# Substitutions in a minibinder against a YcxB-like C-terminal domain

The surface covered by this 73-residue minibinder was a long, largely hydrophobic stretch of helices, together with a neighbouring pocket of loops and strands. It belonged to a YcxB-like C-terminal domain-containing protein from Bacteroidota. All structures and binding effects described here were computed, and none was measured at the bench.

Target sequence: MEINIDLTREDFADFNKYHYLKKGYKKRFYMILAVALGLTLILKKDKEFEPSSFIVTFLLTGFTFGILNYVGMLLTIKYAVKLPLSNGSILGKRKFSVTEEGLIEESDTNKNLQKWKGIQSIETSQNSIFIFVDTLAAYVIPKRFFKDQTEQENFIKLIEENIKNAKN

Starting binder: SKKVEDIKKIVRFFFKFNPPPYNPGQTKKEREKMKKFHNKQEEKVLEAVDVAADLNDDGDDDKFVIKLLLYIL

Predicted complex (target, then binder):
Amino acid sequence: MEINIDLTREDFADFNKYHYLKKGYKKRFYMILAVALGLTLILKKDKEFEPSSFIVTFLLTGFTFGILNYVGMLLTIKYAVKLPLSNGSILGKRKFSVTEEGLIEESDTNKNLQKWKGIQSIETSQNSIFIFVDTLAAYVIPKRFFKDQTEQENFIKLIEENIKNAKN
Amino acid sequence: SKKVEDIKKIVRFFFKFNPPPYNPGQTKKEREKMKKFHNKQEEKVLEAVDVAADLNDDGDDDKFVIKLLLYIL
């Protein structure tokens, strides 16, 4: 099965948005709580423990780093629109081919085989399919290039079957 | 000071926990640009810690945190 796509700067920005908003947000929340606790302990270490003061400082540091996390996320997504080089390898037309050996990505400048054993998962967002090869690394396939929902679902199912068969 | 350095260690941990994602076909140059962008954000917050510490003349912990937030924004 083959799919031809044309990646845009917005598609790459959407991948960044999925990473920050949908994937791992619970872990980031607990990280913010841990940061808030660590900072509060450092700020209060030379002072007598007072519960109300400790709670206020904890909430204030948590709020500060919560805002920092949110603003940092927005800036990263905004920057991701600009990041891909015009003549780079991220943007433009390419073909994905599902083969017995793996997933082949082919463009005017490159041909790459990703063996099925090296593919970790396939995940979907509202607008795109992401084929993860590492925790932070994924191929991006926008849904708009599929003929219909049936073709999209068949593609996803075929990828899932190949990943499962390779893990055996 | 020791206190300021301990605060900066926690800031560095925060930024290490949030690395940017990438596309497998991404060039080294493209990846380094995003990494530089994230490093610049970290440096701004580390600078804000120093500024907030210098401006915190009464040692109030809550005022320190508020000054830190205001400088970052």

The binder's first and third helices lay along the target's nonpolar helical faces. The loop after its first helix reached the target around Leu136 to Tyr139, and its second helix ran past the target's Tyr79 and Leu83. Each variant was built on and compared with the reference, meaning the best design up to then. All substitutions were in the binder.

## 1. p.Pro19Leu and p.Pro24Ala

This pair of loop substitutions was predicted to be advantageous. Pro24 had rested against the target's Val133 and Ala137 to Tyr139. Ala24 kept contact with Ala138 and Tyr139 and added a backbone hydrogen bond to Ala138, plausibly because alanine has the amide hydrogen that proline lacks. Leu19 only grazed the target's Leu136, which Pro19 had contacted more fully. Their separate contributions were unknown, and both entered the reference.

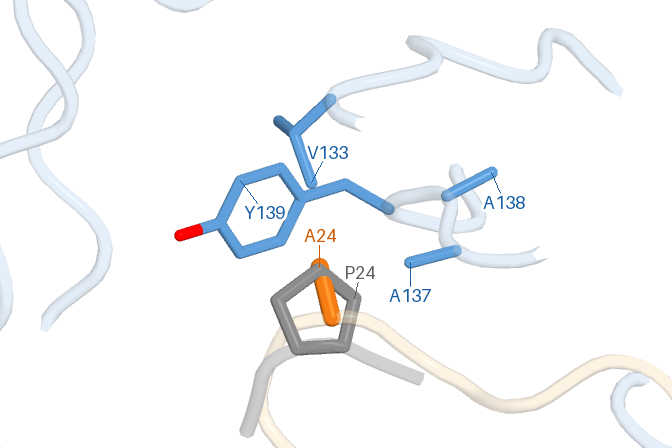
Close-up of p.Pro24Ala, with the old side chain gray, the new one orange, and target Val133, Ala137, Ala138 and Tyr139 blue. The close-ups each come from a single predicted structure, whose polar contacts are dashed; the text counts only contacts that most of the models share.

## 2. p.Asn18Met and p.Phe64Leu

These substitutions were predicted to be tolerated, without a gain, and were not kept. At the end of the first helix, Met18 replaced asparagine's marginal contacts with packing against the target's Asn69, Gly72 and Met73 and a backbone hydrogen bond to Tyr20. In the third helix, the smaller Leu64 nearly lost the target's Leu43. Gains and losses may have cancelled.

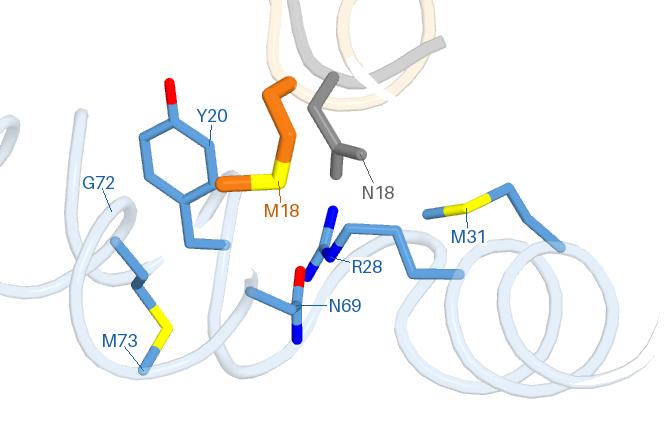
p.Asn18Met among target Tyr20, Arg28, Met31, Asn69, Gly72 and Met73.

## 3. p.Pro21Ser and p.Phe37Glu

The prediction for this variant was damaging, so the reference stood. Loop residue Pro21 had nestled among the target's Phe15, Asn16, His19 and Tyr20, whereas serine made only glancing contacts. The binder's adjacent Tyr22 also lost its backbone bond to target Ala138. In the second helix, Glu37 hydrogen-bonded to the target's Tyr79 but gave up phenylalanine's contact with Leu75. Lost nonpolar packing at either site could have been responsible.

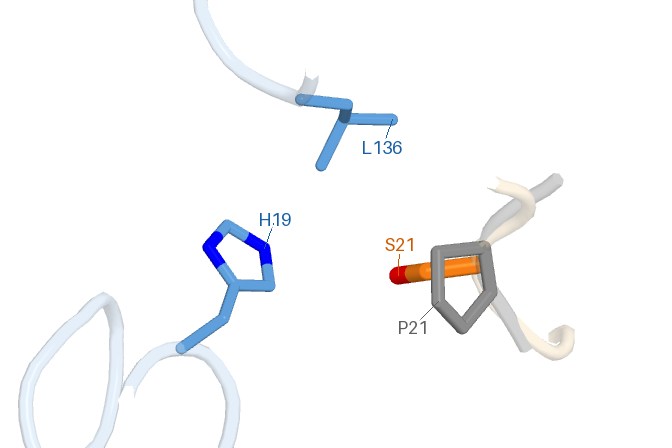
p.Pro21Ser near target His19 and Leu136, with the old binder laid onto the new pose.

## 4. p.Lys3Glu and p.Pro21Leu

Together these were predicted to be damaging and were dropped. Glu3, in the first helix, touched the target's Ile42 as lysine had, despite the reversed charge. Leu21 kept the target's Phe15 and His19 and reached Leu136, but lost Asn16 and Tyr20. Since neither a small polar nor a larger nonpolar residue had reproduced proline's fit, its rigid ring may have mattered, though neither was tested alone.

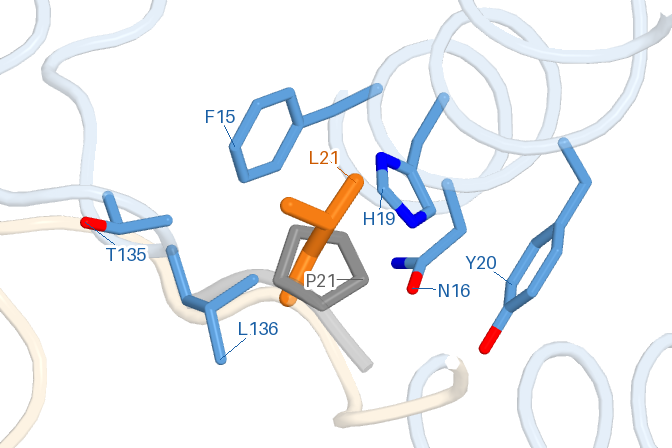
p.Pro21Leu with target Phe15, Asn16, His19, Tyr20, Thr135 and Leu136.

## 5. p.Phe15His and p.Pro20Leu

This combination was predicted to be damaging, and neither substitution was retained. Position 15, in the first helix, had no stable target contact before or after. Leu20 sat more firmly against the target's Thr76 than proline had, but the binder's Pro21 lost target Tyr20, and its Ala24 lost packing with target Ala138. Pro20 may have been shaping the loop for its neighbours.

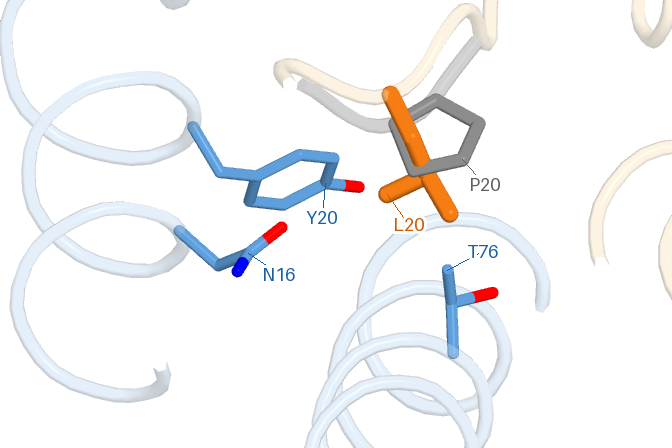
p.Pro20Leu beside target Asn16, Tyr20 and Thr76.

## 6. p.Pro20Val and p.Asp61Gln

A damaging effect was predicted here, leaving the reference unchanged. Val20 contacted the target's Thr76, as leucine had. In the third helix, neutral Gln61 stayed against the target's Leu43 but lost aspartate's salt bridges to Lys44 and Lys47. The backbone bond from binder Gly59 to Lys47 disappeared too. Lost charge pairing was a plausible cause, although an altered loop could also have contributed.

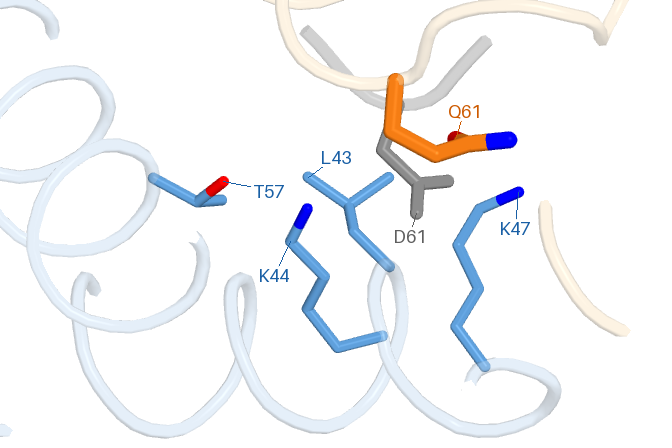
p.Asp61Gln with target Leu43, Lys44, Lys47 and Thr57.

## 7. p.Tyr22Trp and p.Leu73Phe

These aromatic substitutions were predicted to be tolerated, but brought no benefit and were set aside. Trp22 preserved the loop's backbone bonds to the target's Leu136 and Ala138, while losing packing against Leu136. The terminal Phe73 spread over the target's Ile67, Leu68 and Val71, where leucine had only brushed Ile67. Meanwhile the binder's Leu69 lost Ile67, so some contact was simply redistributed.

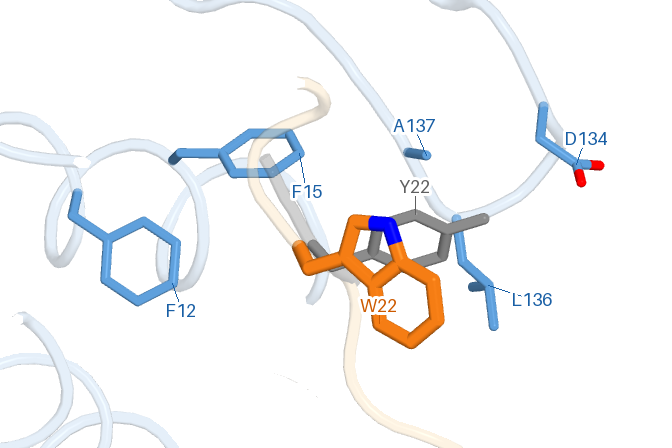
p.Tyr22Trp near target Phe12, Phe15, Asp134, Leu136 and Ala137.

## 8. p.Ile10Leu and p.Asp62Met

The computed result was neutral: both were tolerated together, and the reference stayed. In the first helix, Leu10 kept the target's Leu39 and Ile42 and exchanged Val35 for Gly38, remaining nonpolar against a nonpolar face. In the third helix, Met62 traded aspartate's hydrogen bond to target Thr57 and contact with Leu60 for packing against Ser53 and Val56. That hydrogen bond therefore appeared replaceable.

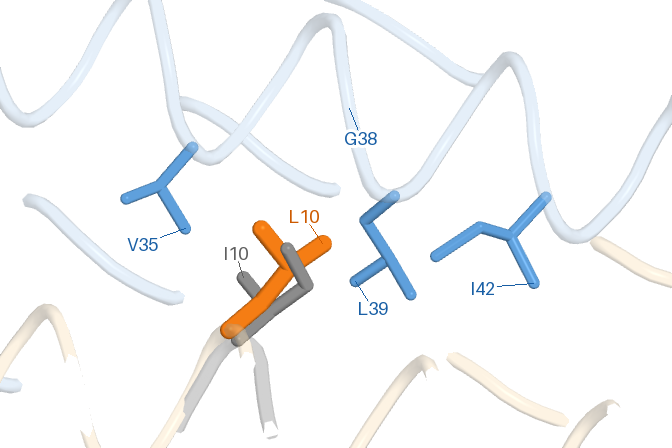
p.Ile10Leu against target Val35, Gly38, Leu39 and Ile42.

## 9. p.Asn23His and p.Val65Phe

This variant was predicted to be damaging and was discarded. His23 extended from the loop past the target's Phe12, asparagine's partner, to Ile90, Tyr139 and Val140. Phe65, in the third helix, added the target's Leu39 and Leu43 to Leu60 and Thr61. However, binder Glu30, Gly59 and Phe64 lost interactions with target Ile90, Lys47 and Leu43, respectively. The larger side chains may have displaced their neighbours.

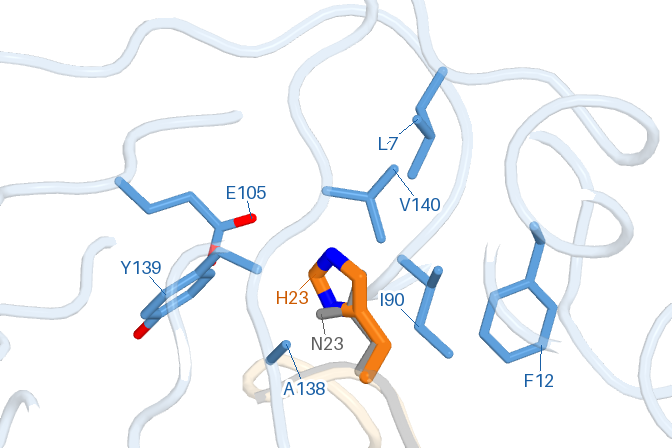
p.Asn23His among target Leu7, Phe12, Ile90, Glu105, Ala138, Tyr139 and Val140.

## 10. p.Ile7Tyr and p.Ile10Asp

These first-helix substitutions were predicted to be severely damaging and were not carried forward. Tyr7 kept the target's Leu39 and added Leu43. Asp10 hydrogen-bonded to the backbone of target Leu39, but lost Val35 and put a charge against Leu39 and Ile42. Burying a carboxylate is costly, which would fit the earlier tolerance of leucine here. Tyrosine's bulk may also have interfered, as the third helix lost contacts with target Leu60 and Thr61.

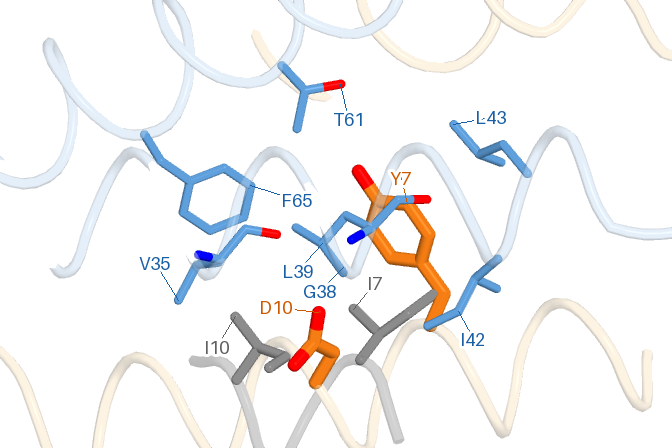
p.Ile7Tyr and p.Ile10Asp with target Val35, Gly38, Leu39, Ile42, Leu43, Thr61 and Phe65.

## 11. p.Phe37Val and p.Gln41Arg

Little change was predicted for this second-helix pair, which was tolerated but not adopted. Val37 retained the target's Tyr79 and lost Leu75. Arg41 leaned against Leu75, which glutamine had scarcely reached, and hydrogen-bonded to the backbone of target Leu68. Its long side chain may have made up for the missing ring.

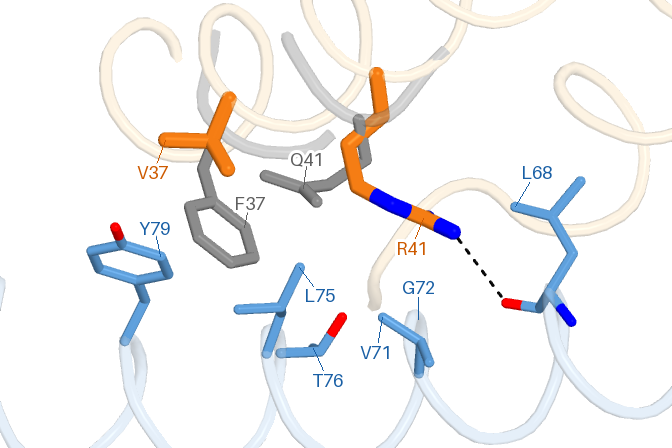
p.Phe37Val and p.Gln41Arg along target Leu68, Val71, Gly72, Leu75, Thr76 and Tyr79.

## 12. p.Ile10Leu and p.Lys33Arg

These conservative substitutions were predicted to be tolerated, with no net effect, so the reference remained. Leu10 again swapped the target's Val35 for Gly38. In the second helix, Arg33 maintained lysine's contact with target Leu83 and added a hydrogen bond to its backbone. Such a bond competes with water and may have been worth little.

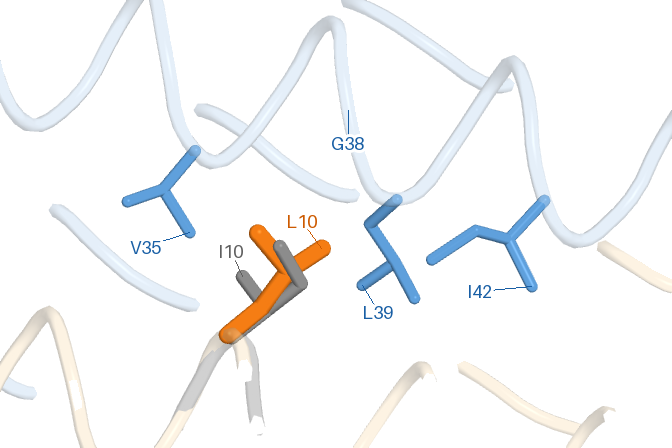
p.Ile10Leu beside target Val35, Gly38, Leu39 and Ile42.

## 13. p.Lys3Met and p.Leu69Ile

This pair was predicted to be tolerated, making no appreciable difference, and was not kept. Met3 only skimmed the target's Ile42 and Leu43, suggesting that lysine's contact with Ile42 contributed little. In the third helix, Ile69 met the target's Thr64 and Ile67 just as its isomer leucine had.

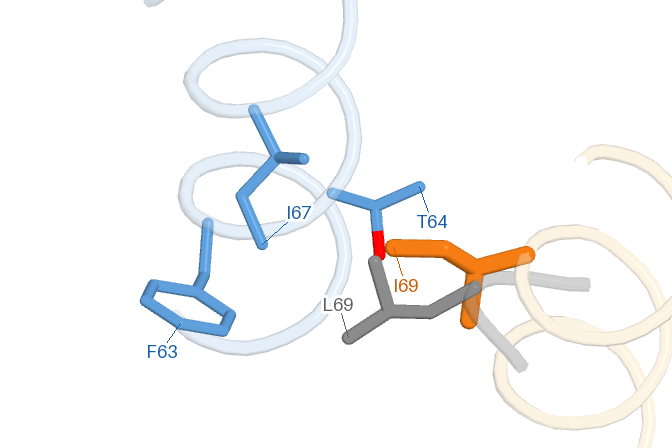
p.Leu69Ile with target Phe63, Thr64 and Ile67.

## 14. p.Asn23Leu and p.Gln41Arg

An advantageous effect was predicted, and both substitutions entered the reference. Where asparagine had touched the target's Phe12, Leu23 also reached Phe15, Ile90 and Val140, a hydrophobic pocket suited to an aliphatic side chain. Arg41 now lay against target Gly72. The binder also gained hydrogen bonds from its Asn18 backbone to target Tyr20 and from Glu30 to the target's Ile90 backbone. Leucine may have suited the pocket better than the more polar histidine, but neither it nor Arg41 was tested alone.

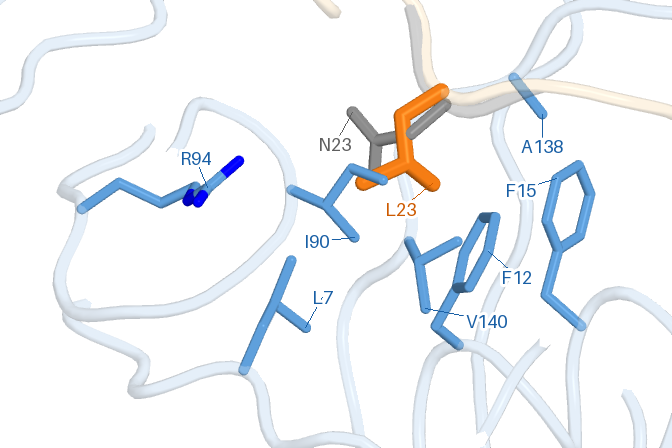
p.Asn23Leu among target Leu7, Phe12, Phe15, Ile90, Arg94, Ala138 and Val140.

## 15. p.Phe14Leu and p.Tyr22Gln

Replacing these aromatics was predicted to be damaging, so the reference was retained. In the first helix, Leu14 held the target's Met31 and Phe65 but no longer reached Leu68 or Asn69. Gln22 kept the loop's backbone bonds while losing packing against target Leu136 and Ala137. With tryptophan tolerated earlier, position 22 may have needed a ring, though the loss at position 14 could equally have explained the result.

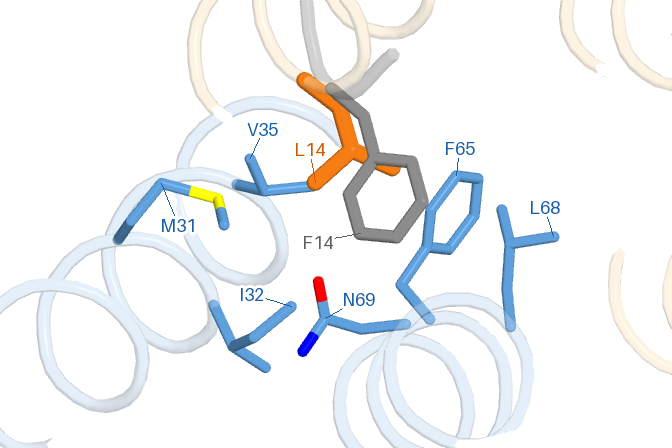
p.Phe14Leu with target Met31, Ile32, Val35, Phe65, Leu68 and Asn69.

## What the predictions favor

The best design was variant 14, carrying p.Pro19Leu, p.Asn23Leu, p.Pro24Ala and p.Gln41Arg. It was predicted to be far better than the start, with a confidently modelled interface.

Final binder: SKKVEDIKKIVRFFFKFNLPPYLAGQTKKEREKMKKFHNKREEKVLEAVDVAADLNDDGDDDKFVIKLLLYIL

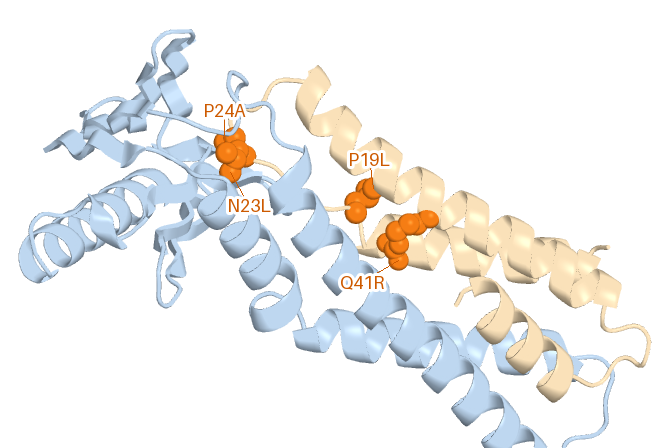
The final complex, with the target pale blue, the binder pale orange, and side chains that differ from the start as orange spheres.

Because substitutions came in pairs, preferences at single positions remained inferences. In the binder's loop, the predictions favored prolines at 20 and 21, an aromatic at 22, leucine at 23 for the pocket around target Phe12 and Ile90, and alanine at 24, whose backbone could bond to target Ala138.

Along the helices, they favored isoleucine at binder position 7 and isoleucine or leucine at 10, facing target Leu39 and Ile42. They also favored phenylalanine at 14 against target Met31 and Phe65, a nonpolar residue at 37 beside target Tyr79, and aspartate at 61 opposite target Lys44 and Lys47. Arginine suited position 41, although its own contribution was uncertain.

The changes to avoid, on these predictions, were burying charge against the hydrophobic helices, removing Pro20, Pro21 or the Asp61 salt bridges, and adding bulk at 7 or 65, where new contacts came with losses nearby.